Substitutions in a nanobody against a bacterial GNAT family N-acetyltransferase

A protein surface that mixes polar and nonpolar groups poses a double problem. A binder must cover hydrocarbon closely enough to displace water, yet supply a partner for each polar group it buries. Here the surface is a patch of helices, strands and loops on a bacterial GNAT family N-acetyltransferase, and the binder is a 120-residue nanobody (VHH). All structures and binding changes described here are computed predictions, not observations.

The target sequence is: MAATPESIKVEPVAWLHPDAQAMRAQLSEELGARYLDRESIPNHLPREFFVDEVSVLFVAIARVQGLSIGHIALRRLGEEVELKNMYVARPLRGAGVAMRLLEAAETFAERRDVPRIILQTGDRQPEAVRFYLRMGYQRIPIYEPYQNLSYSNCFEKRFSN

The starting binder is: DVQLVESGGGLVQAGGSLGLSCAASGTTLPPIYAGWYRQAPGKQREMVATSILGDIINYADSAKGRFTISRDNAKNTVYLQMNSLKPEDTAVYYCNYYTLKSPGNFLEYWGQGTQVTVSS

The two are predicted to dock like this:
């Protein structure tokens, strides 16, 4: 039986919303643990890898029973719109939360006549790769600024217009 | 502070049935995630059934069609009804809850387990 959509509420929030900040910190901690032993990752990554208040276009959080359990952001990256910081709390993975977050971000982008969304994820996130492929994203060459991270998987989804 | 207590285990003949219960104390919130896992001697703990939001229910292939997970939120209790039991179902059965620690961050709780033994 599929999850009921009414039990998951997605709402846009400010970049500095406290729950959004907390979930971005949780994501950073989880990714740090996945890549802890990789010597090719620099001690401090270029600023261009990270969303900030200048580049952010859209942030949304997902809630269940009033509990914040998921996060997504879109940012401007040059002329592109990039999906960043997709996060779902571990016990709720596989329950449709990521799909609901992605739908909100895609609706935002489509309403602004954005031609595509691009994204990057690492090779130790195979679940993310499977998810984006299922959602209609297609592989593209590694794009700037990630060209020196050879383990990257990069994707796009183009919208009809 | 959260405690999970399993009950309902025991010895049963092959083909028989058992109902397991997992009562939670130290919390008033219904679980967003509840699960049943089992561990046979010398084997890794494996998922048997999970219930997410009460609506999303998953079963291991070995349990499908024979086992049913259900909840009673008023009693803060999760059940596993096991029918058509086989000797291969012999294991210690554990229940598992997640509770919220902070936004997006959950604490994981396990019961101490209840033994199920299915004789041939």
């Amino acid at each position: 039986m599929a999850a009921t959509p009414e039990s998951i509420k997605v709402e846009p929030v400010a970049w500095l919303h406290p729950d959004a900040q907390a979930m971005r910190a949780q994501l950073s901690e989880e990714l740090g643990a996945r890549y802890l032993d990789r010597e090719s990752i620099p001690n401090h990554l270029p600023r261009e890898f990270f969303v900030d208040e200048v580049s952010v276009l859209f942030v949304a959080i997902a809630r269940v029973q009033g509990l914040s359990i998921g996060h997504i952001a879109l940012r401007r990256l040059g002329e592109e719109v990039e999906l960043k910081n997709m996060y779902v709390a571990r016990p709720l993975r596989g329950a449709g939360v990521a799909m609901r977050l992605l739908e909100a971000a895609e609706t935002f982008a489509e309403r602004r006549d954005v031609p595509r969304i691009i994204l990057q994820t690492g090779d130790r996130q195979p679940e993310a790769v499977r998810f984006y492929l299922r959602m209609g994203y297609q592989r593209i060459p590694i794009y700037e600024p990630y060209q020196n991270l050879s383990y990257s998987n990069c994707f796009e989804k183009r919208f009809s217009n | 502070d959260v405690q999970l207590v399993e009950s309902g285990g025991g010895l049963v003949q092959a083909g028989g049935s058992l109902g397991l219960s997992c009562a939670a104390s130290g919390t008033t919130l219904p679980p967003i995630y509840a699960g049943w896992y089992r561990q046979a001697p010398g084997k890794q703990r494996e998922m048997v059934a999970t219930s997410i939001l009460g609506d999303i229910i998953n079963y291991a292939d070995s349990a499908k069609g024979r086992f049913t997970i259900s909840r009673d939120n008023a009693k803060n209790t999760v059940y596993l009804q096991m029918n058509s039991l086989k000797p291969e179902d012999t294991a210690v059965y554990y229940c598992n809850y997640y509770t919220l620690k902070s936004p997006g961050n959950f604490l994981e709780y396990w019961g101490q387990g209840t033994q199920v033994t299915v004789s041939s």

Residues are numbered sequentially along each chain, without an antibody numbering scheme. Each mutant is built on and compared with the best design so far, the incumbent. The first incumbent is the starting binder, which the model cannot place on the target with confidence.

1. The F106Y variant is predicted to be a weaker binder than the incumbent. The substitution adds a hydroxyl to an aromatic ring in CDR3, the third binding loop, allowing it to form hydrogen bonds. Neither design has a reliable placement, so the decline cannot be traced to a contact. F106 stays.

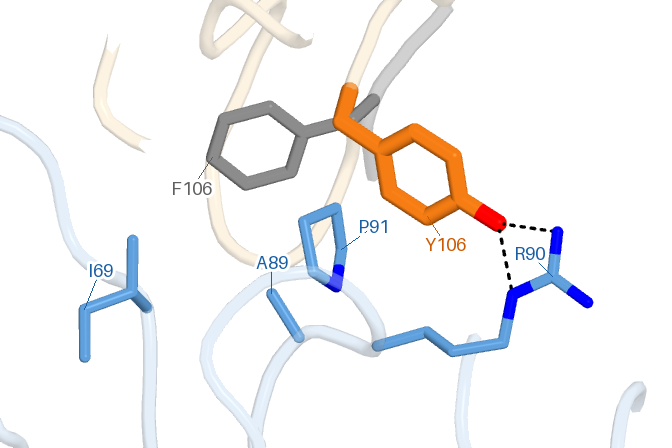
F106Y near target I69, A89, R90 and P91, with the old side chain gray, the new one orange and target residues blue. Throughout, dashed lines are the polar contacts of just the one model drawn; the text goes by what most predictions agree on, which may be fewer bonds.

2. With P30H/P103Q/F106V, predicted binding comes out weaker than for the incumbent. Polar residues replace prolines in CDR1 and CDR3, and a small branched side chain replaces the ring at 106. Removing proline generally loosens a backbone, but the pose remains uncertain and no single substitution can be blamed. All three are discarded.

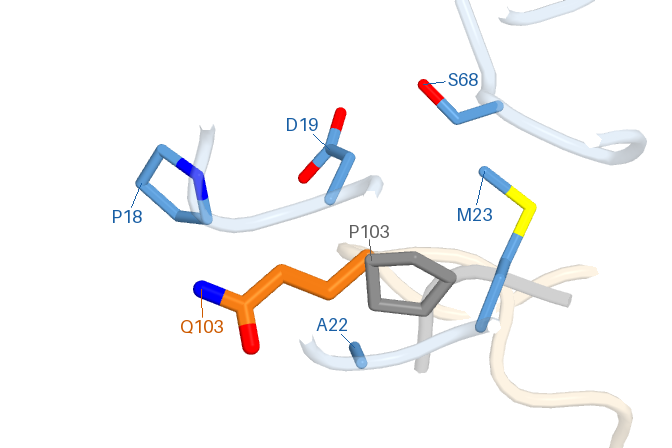
P103Q with target P18, D19, A22, M23 and S68.

3. G104L is tried, and binding to the target drops, per the model. Leucine adds bulk to CDR3 and restricts the backbone angles open to glycine. Either effect might matter, though there are no dependable contacts to decide between them. Glycine is retained.

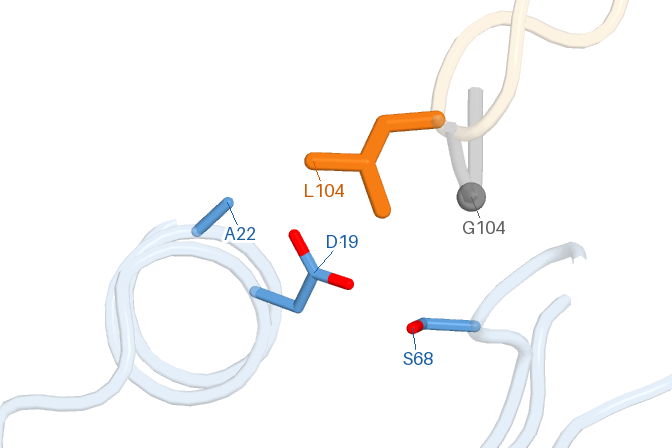
G104L with target D19, A22 and S68, the old binder laid onto the new pose.

4. If L29R is introduced, the predicted verdict for binding is essentially no change. A hydrophobic CDR1 side chain becomes long and positively charged, yet the binder still finds no definite position on the target. The tie says little about what this position prefers, and L29 stays.

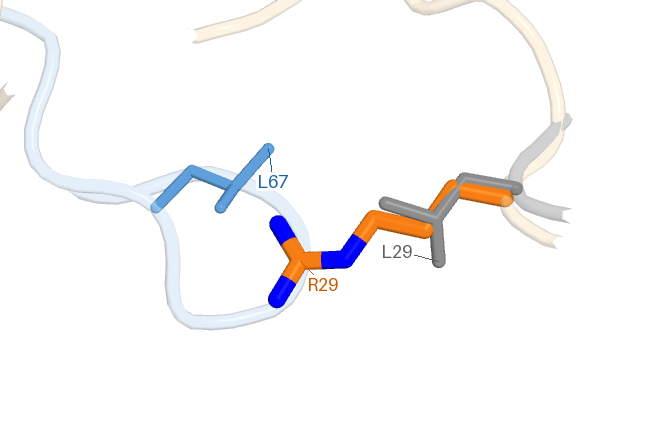
L29R beside target L67.

5. There is reason to expect that Y98P makes binding neither stronger nor weaker. Near the start of CDR3, proline removes both an aromatic ring and a backbone hydrogen-bond donor. With neither design reliably docked, this is poor evidence that the ring is dispensable. The incumbent stands.

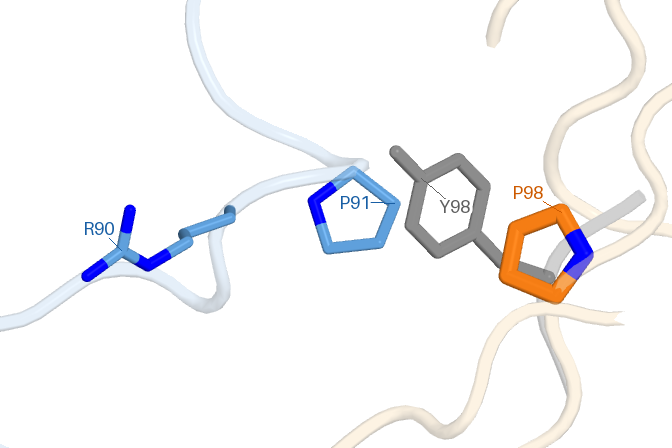
Y98P with target R90 and P91.

6. The thing to know about Y33V is that it leaves the predicted interaction about as strong as before. The mutant does acquire a defined pose, with V33 of CDR1 resting against target P91 and L92, nonpolar partners that suit valine. A clearer placement brings no evident gain, however, and Y33 is kept.

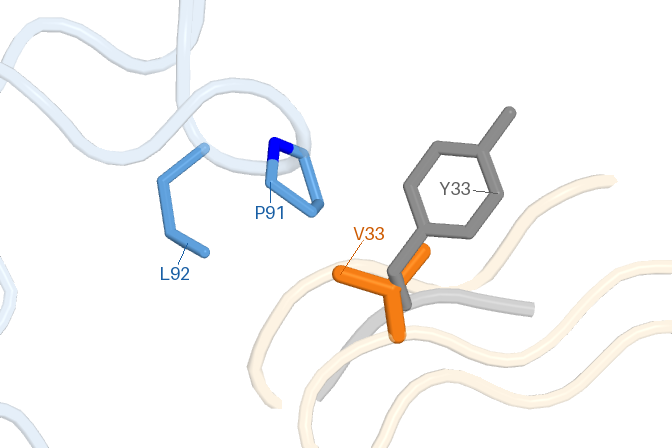
Y33V with target P91 and L92.

7. The I56V/L100V/G104M variant is modelled as a weaker binder than the incumbent. It shortens hydrophobic side chains in CDR2 and CDR3 while putting a long one in place of glycine. The result echoes G104L, but the substitutions are confounded and the pose is unresolved before and after. None is adopted.

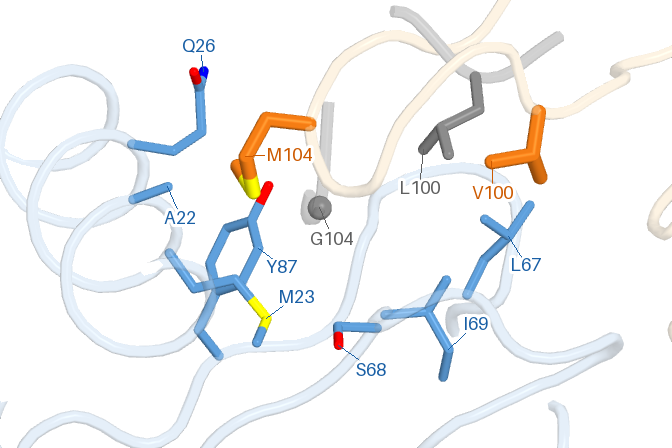
G104M and L100V with target A22, M23, Q26, L67, S68, I69 and Y87.

8. With Y98V, computed binding comes out weaker than for the incumbent. Loss of the ring is an incomplete explanation, since proline also removes it at no apparent cost. No trustworthy contacts are available to account for the difference, and Y98 remains.

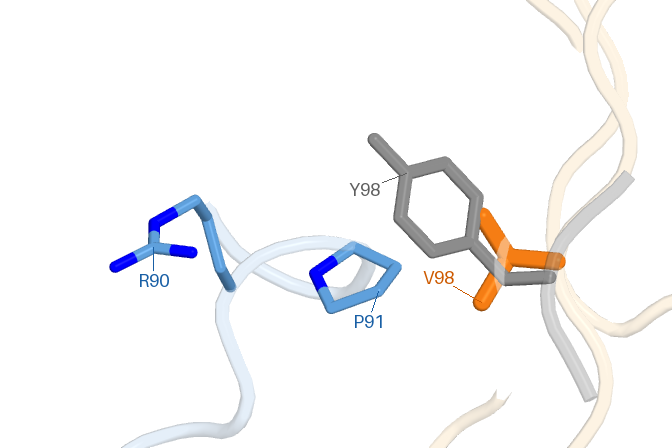
Y98V with target R90 and P91.

9. I56T/P103A/F106Y is tried, and binding rises sharply, per the model. Where the incumbent has no settled pose, the mutant has a definite one. In CDR2, T56 lies against target A95. In CDR3, A103 touches target D19 and makes a backbone hydrogen bond to target Q26, while Y106 rests on target R90 and P91. Threonine offers a methyl group for packing, alanine frees the backbone from the proline ring, and tyrosine presents a broad face to its neighbours. These are plausible contributions, but none is isolated. F106Y alone is unfavorable, so the gain must involve at least one of its companions. The triple mutant becomes the incumbent.

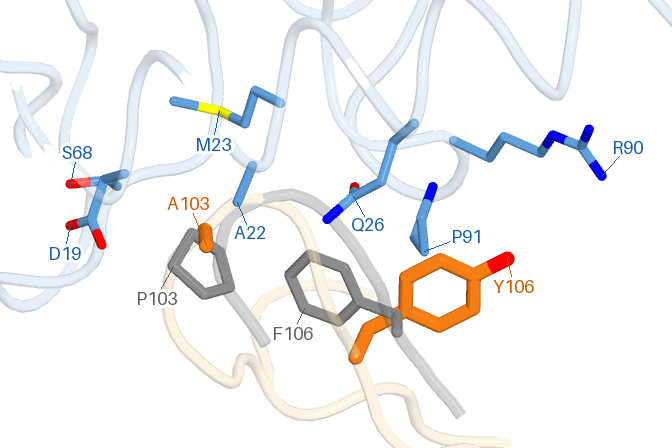
P103A and F106Y with target D19, A22, M23, Q26, S68, R90 and P91.

10. If Y106E is introduced, the predicted verdict for binding is severe impairment. The tyrosine's contacts with target R90 and P91 give way to an uncertain pose for the whole binder. Glutamate might seem a natural partner for arginine, but the result suggests that this spot needs surface for packing more than an opposite charge. Y106 is retained.

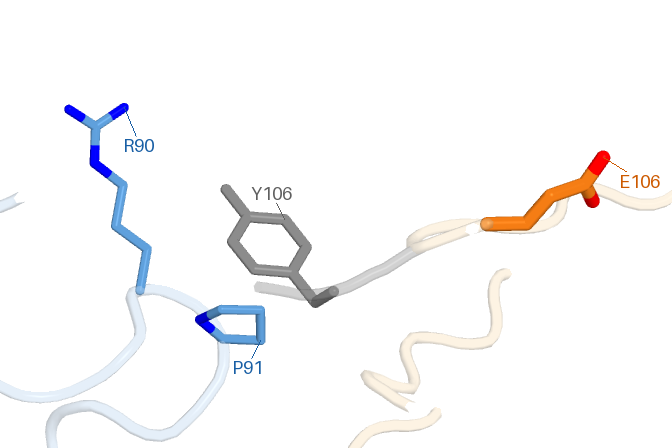
Y106E with target R90 and P91, the variant laid onto the earlier design's pose.

11. There is reason to expect that Y98W/S102T/G104S makes binding much weaker. In the incumbent's CDR3, Y98 lies against target P91, S102 grazes target S68, and G104 forms a backbone-to-backbone hydrogen bond with that same serine. The mutant can no longer be placed reliably. Each substitution adds bulk, so crowding is a reasonable inference, though its source is unknown. The set is rejected.

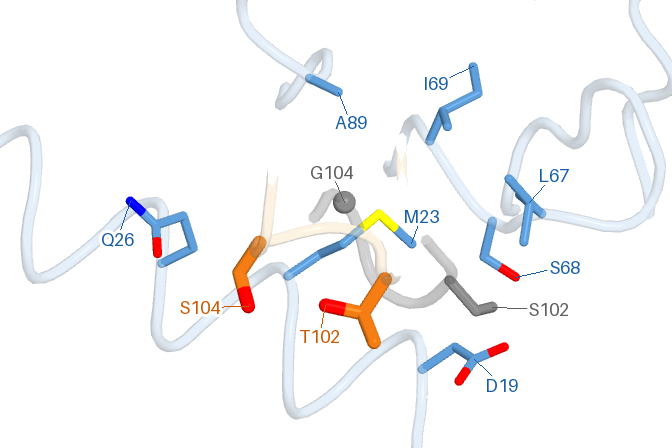
G104S and S102T with target D19, M23, Q26, L67, S68, I69 and A89.

12. The thing to know about S102L is that it weakens the predicted interaction. The binder's serine only brushes target S68, and leucine makes no persistent target contact at all. So small a loss hardly explains the decline, though hydrocarbon left without a partner may contribute. Serine stays.

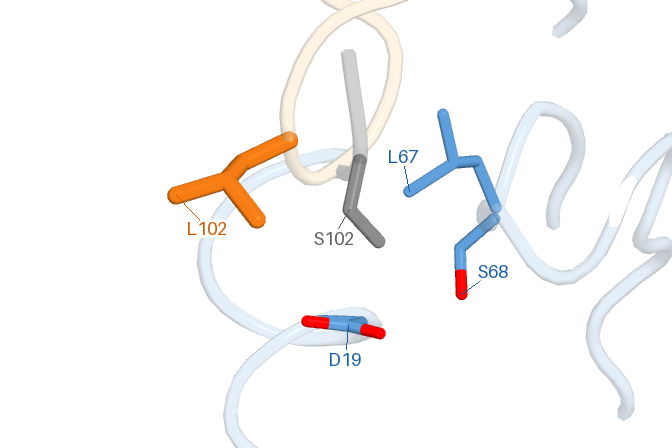
S102L with target D19, L67 and S68.

13. The G104A variant is predicted to bind about as well as the incumbent. Alanine preserves the backbone hydrogen bond with target S68, and its methyl group reaches target M23. Elsewhere, binder A103 loses its hydrogen bond to target Q26, and binder Y106 loses contact with target R90. The gain and losses appear to cancel, so G104 is kept.

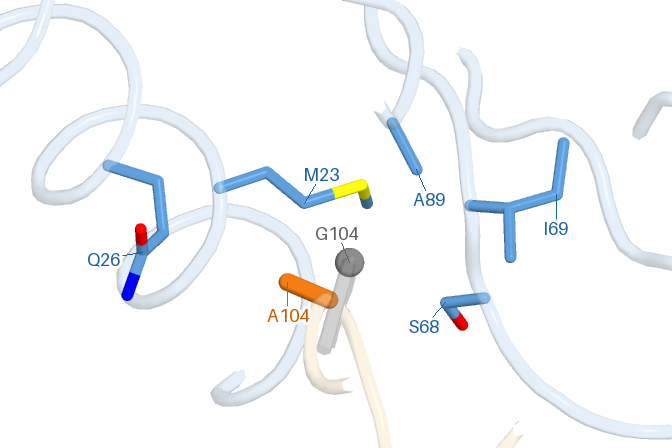
G104A with target M23, Q26, S68, I69 and A89.

14. With I32V, predicted binding comes out stronger than for the incumbent. This CDR1 residue lies against target L92 both before and after, so the contacts do not explain the gain. Valine keeps the branched, nonpolar character of isoleucine with one carbon fewer and may simply fit more comfortably. I32V is carried forward.

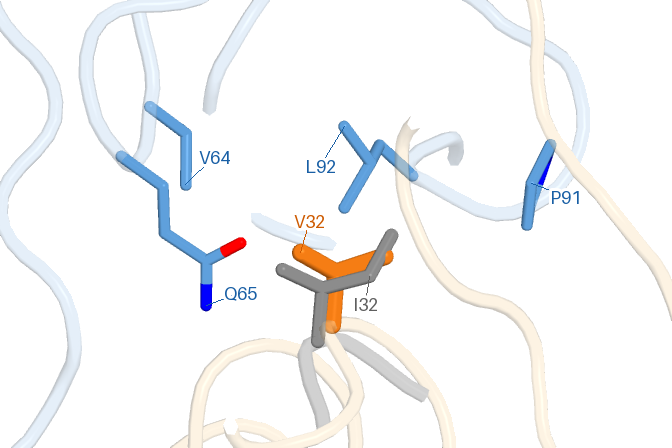
I32V with target V64, Q65, P91 and L92.

15. P30N is tried, and binding to the target rises, per the model. Proline at this CDR1 position already makes a backbone hydrogen bond to target Q65. Asparagine keeps it and adds a side-chain hydrogen bond to the same residue, while binder V32 also comes into contact with Q65. Asparagine and glutamine amides can each donate and accept hydrogen bonds, which probably favors the pairing. This mutant becomes the incumbent.

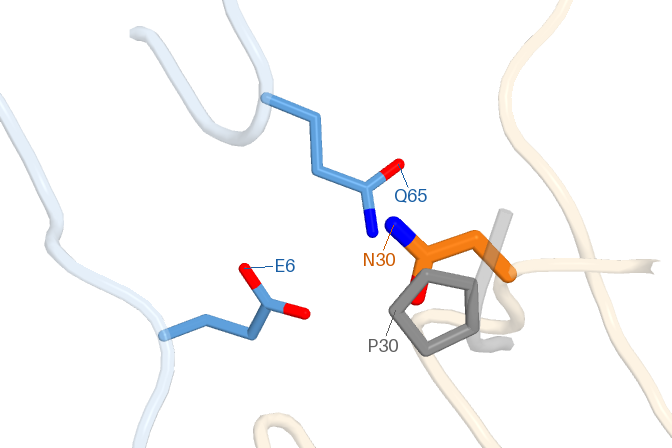
P30N with target E6 and Q65.

16. If Y106M is introduced, the predicted verdict for binding is impairment. Methionine keeps the contact with target P91 and reaches target A89 and L92, but gives up target R90. Binder L53 gains a contact with target A95, while framework residue N73 loses one with target A3. An uncharged, flexible chain seems to preserve the pose where glutamate cannot, yet serves less well than the tyrosine ring despite its new neighbours. Y106 stays.

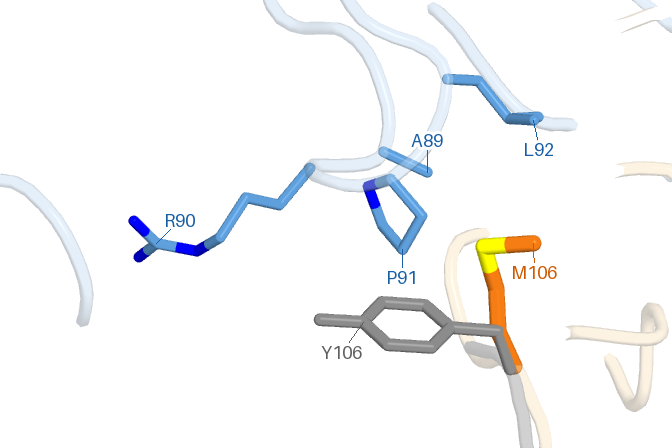
Y106M with target A89, R90, P91 and L92.

17. There is reason to expect that I52N makes binding far weaker. In CDR2, isoleucine sits against target L92 and A95, and with asparagine the binder loses its defined placement. Those nonpolar side chains offer an amide no hydrogen bonds to replace the ones it makes with water, which likely accounts for the penalty. I52 is retained.

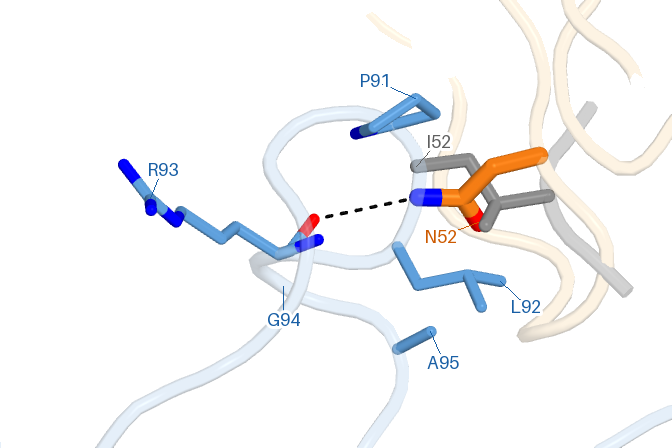
I52N with target P91, L92, R93, G94 and A95.

The best design overall is mutant 15, which carries P30N/I32V/I56T/P103A/F106Y. It has a confidently modelled interface and is predicted to bind far better than the starting binder.

Its sequence is: DVQLVESGGGLVQAGGSLGLSCAASGTTLNPVYAGWYRQAPGKQREMVATSILGDTINYADSAKGRFTISRDNAKNTVYLQMNSLKPEDTAVYYCNYYTLKSAGNYLEYWGQGTQVTVSS

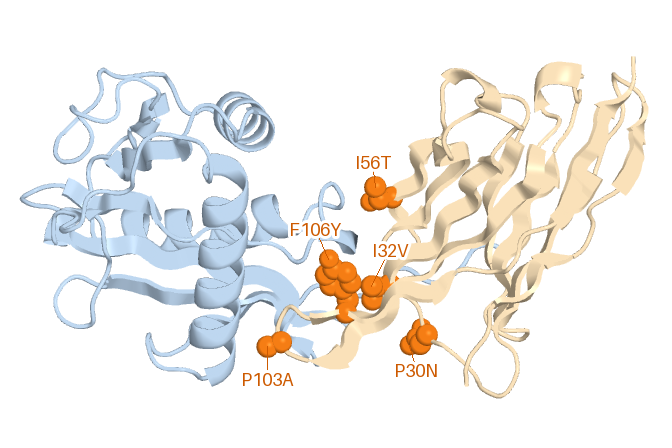
The whole final complex, with the target pale blue, the binder pale orange and side chains that differ from the start as orange spheres.

The predictions favor a binder that covers target P91, L92 and A95 with uncharged side chains. Binder Y33, Y98 and Y106 gather around P91, while V32, I52 and L53 meet L92, and I52 and T56 meet A95. The clearest preferences are for a hydrophobic residue at 52, tyrosine over methionine or glutamate at 106, and valine over isoleucine at 32. Binder L53 also touches target E6, I8 and V64, and binder L100 covers target V64, L67 and I69, although neither position is tested alone.

Around this core, the predictions favor matched polar groups. An amide at binder position 30 pairs with target Q65, and backbone hydrogen bonds join binder L53, A103 and G104 to target E6, Q26 and S68, respectively. Small residues suit binder positions 102 to 104, with alanine tolerated at 104. The changes to avoid are a polar amide at 52, a negative charge at 106 and bulky hydrocarbon at 102 or, on less certain evidence, 104. These preferences depend on context, since tyrosine at 106 is favored in the improved binder but not as a lone change to the starting one.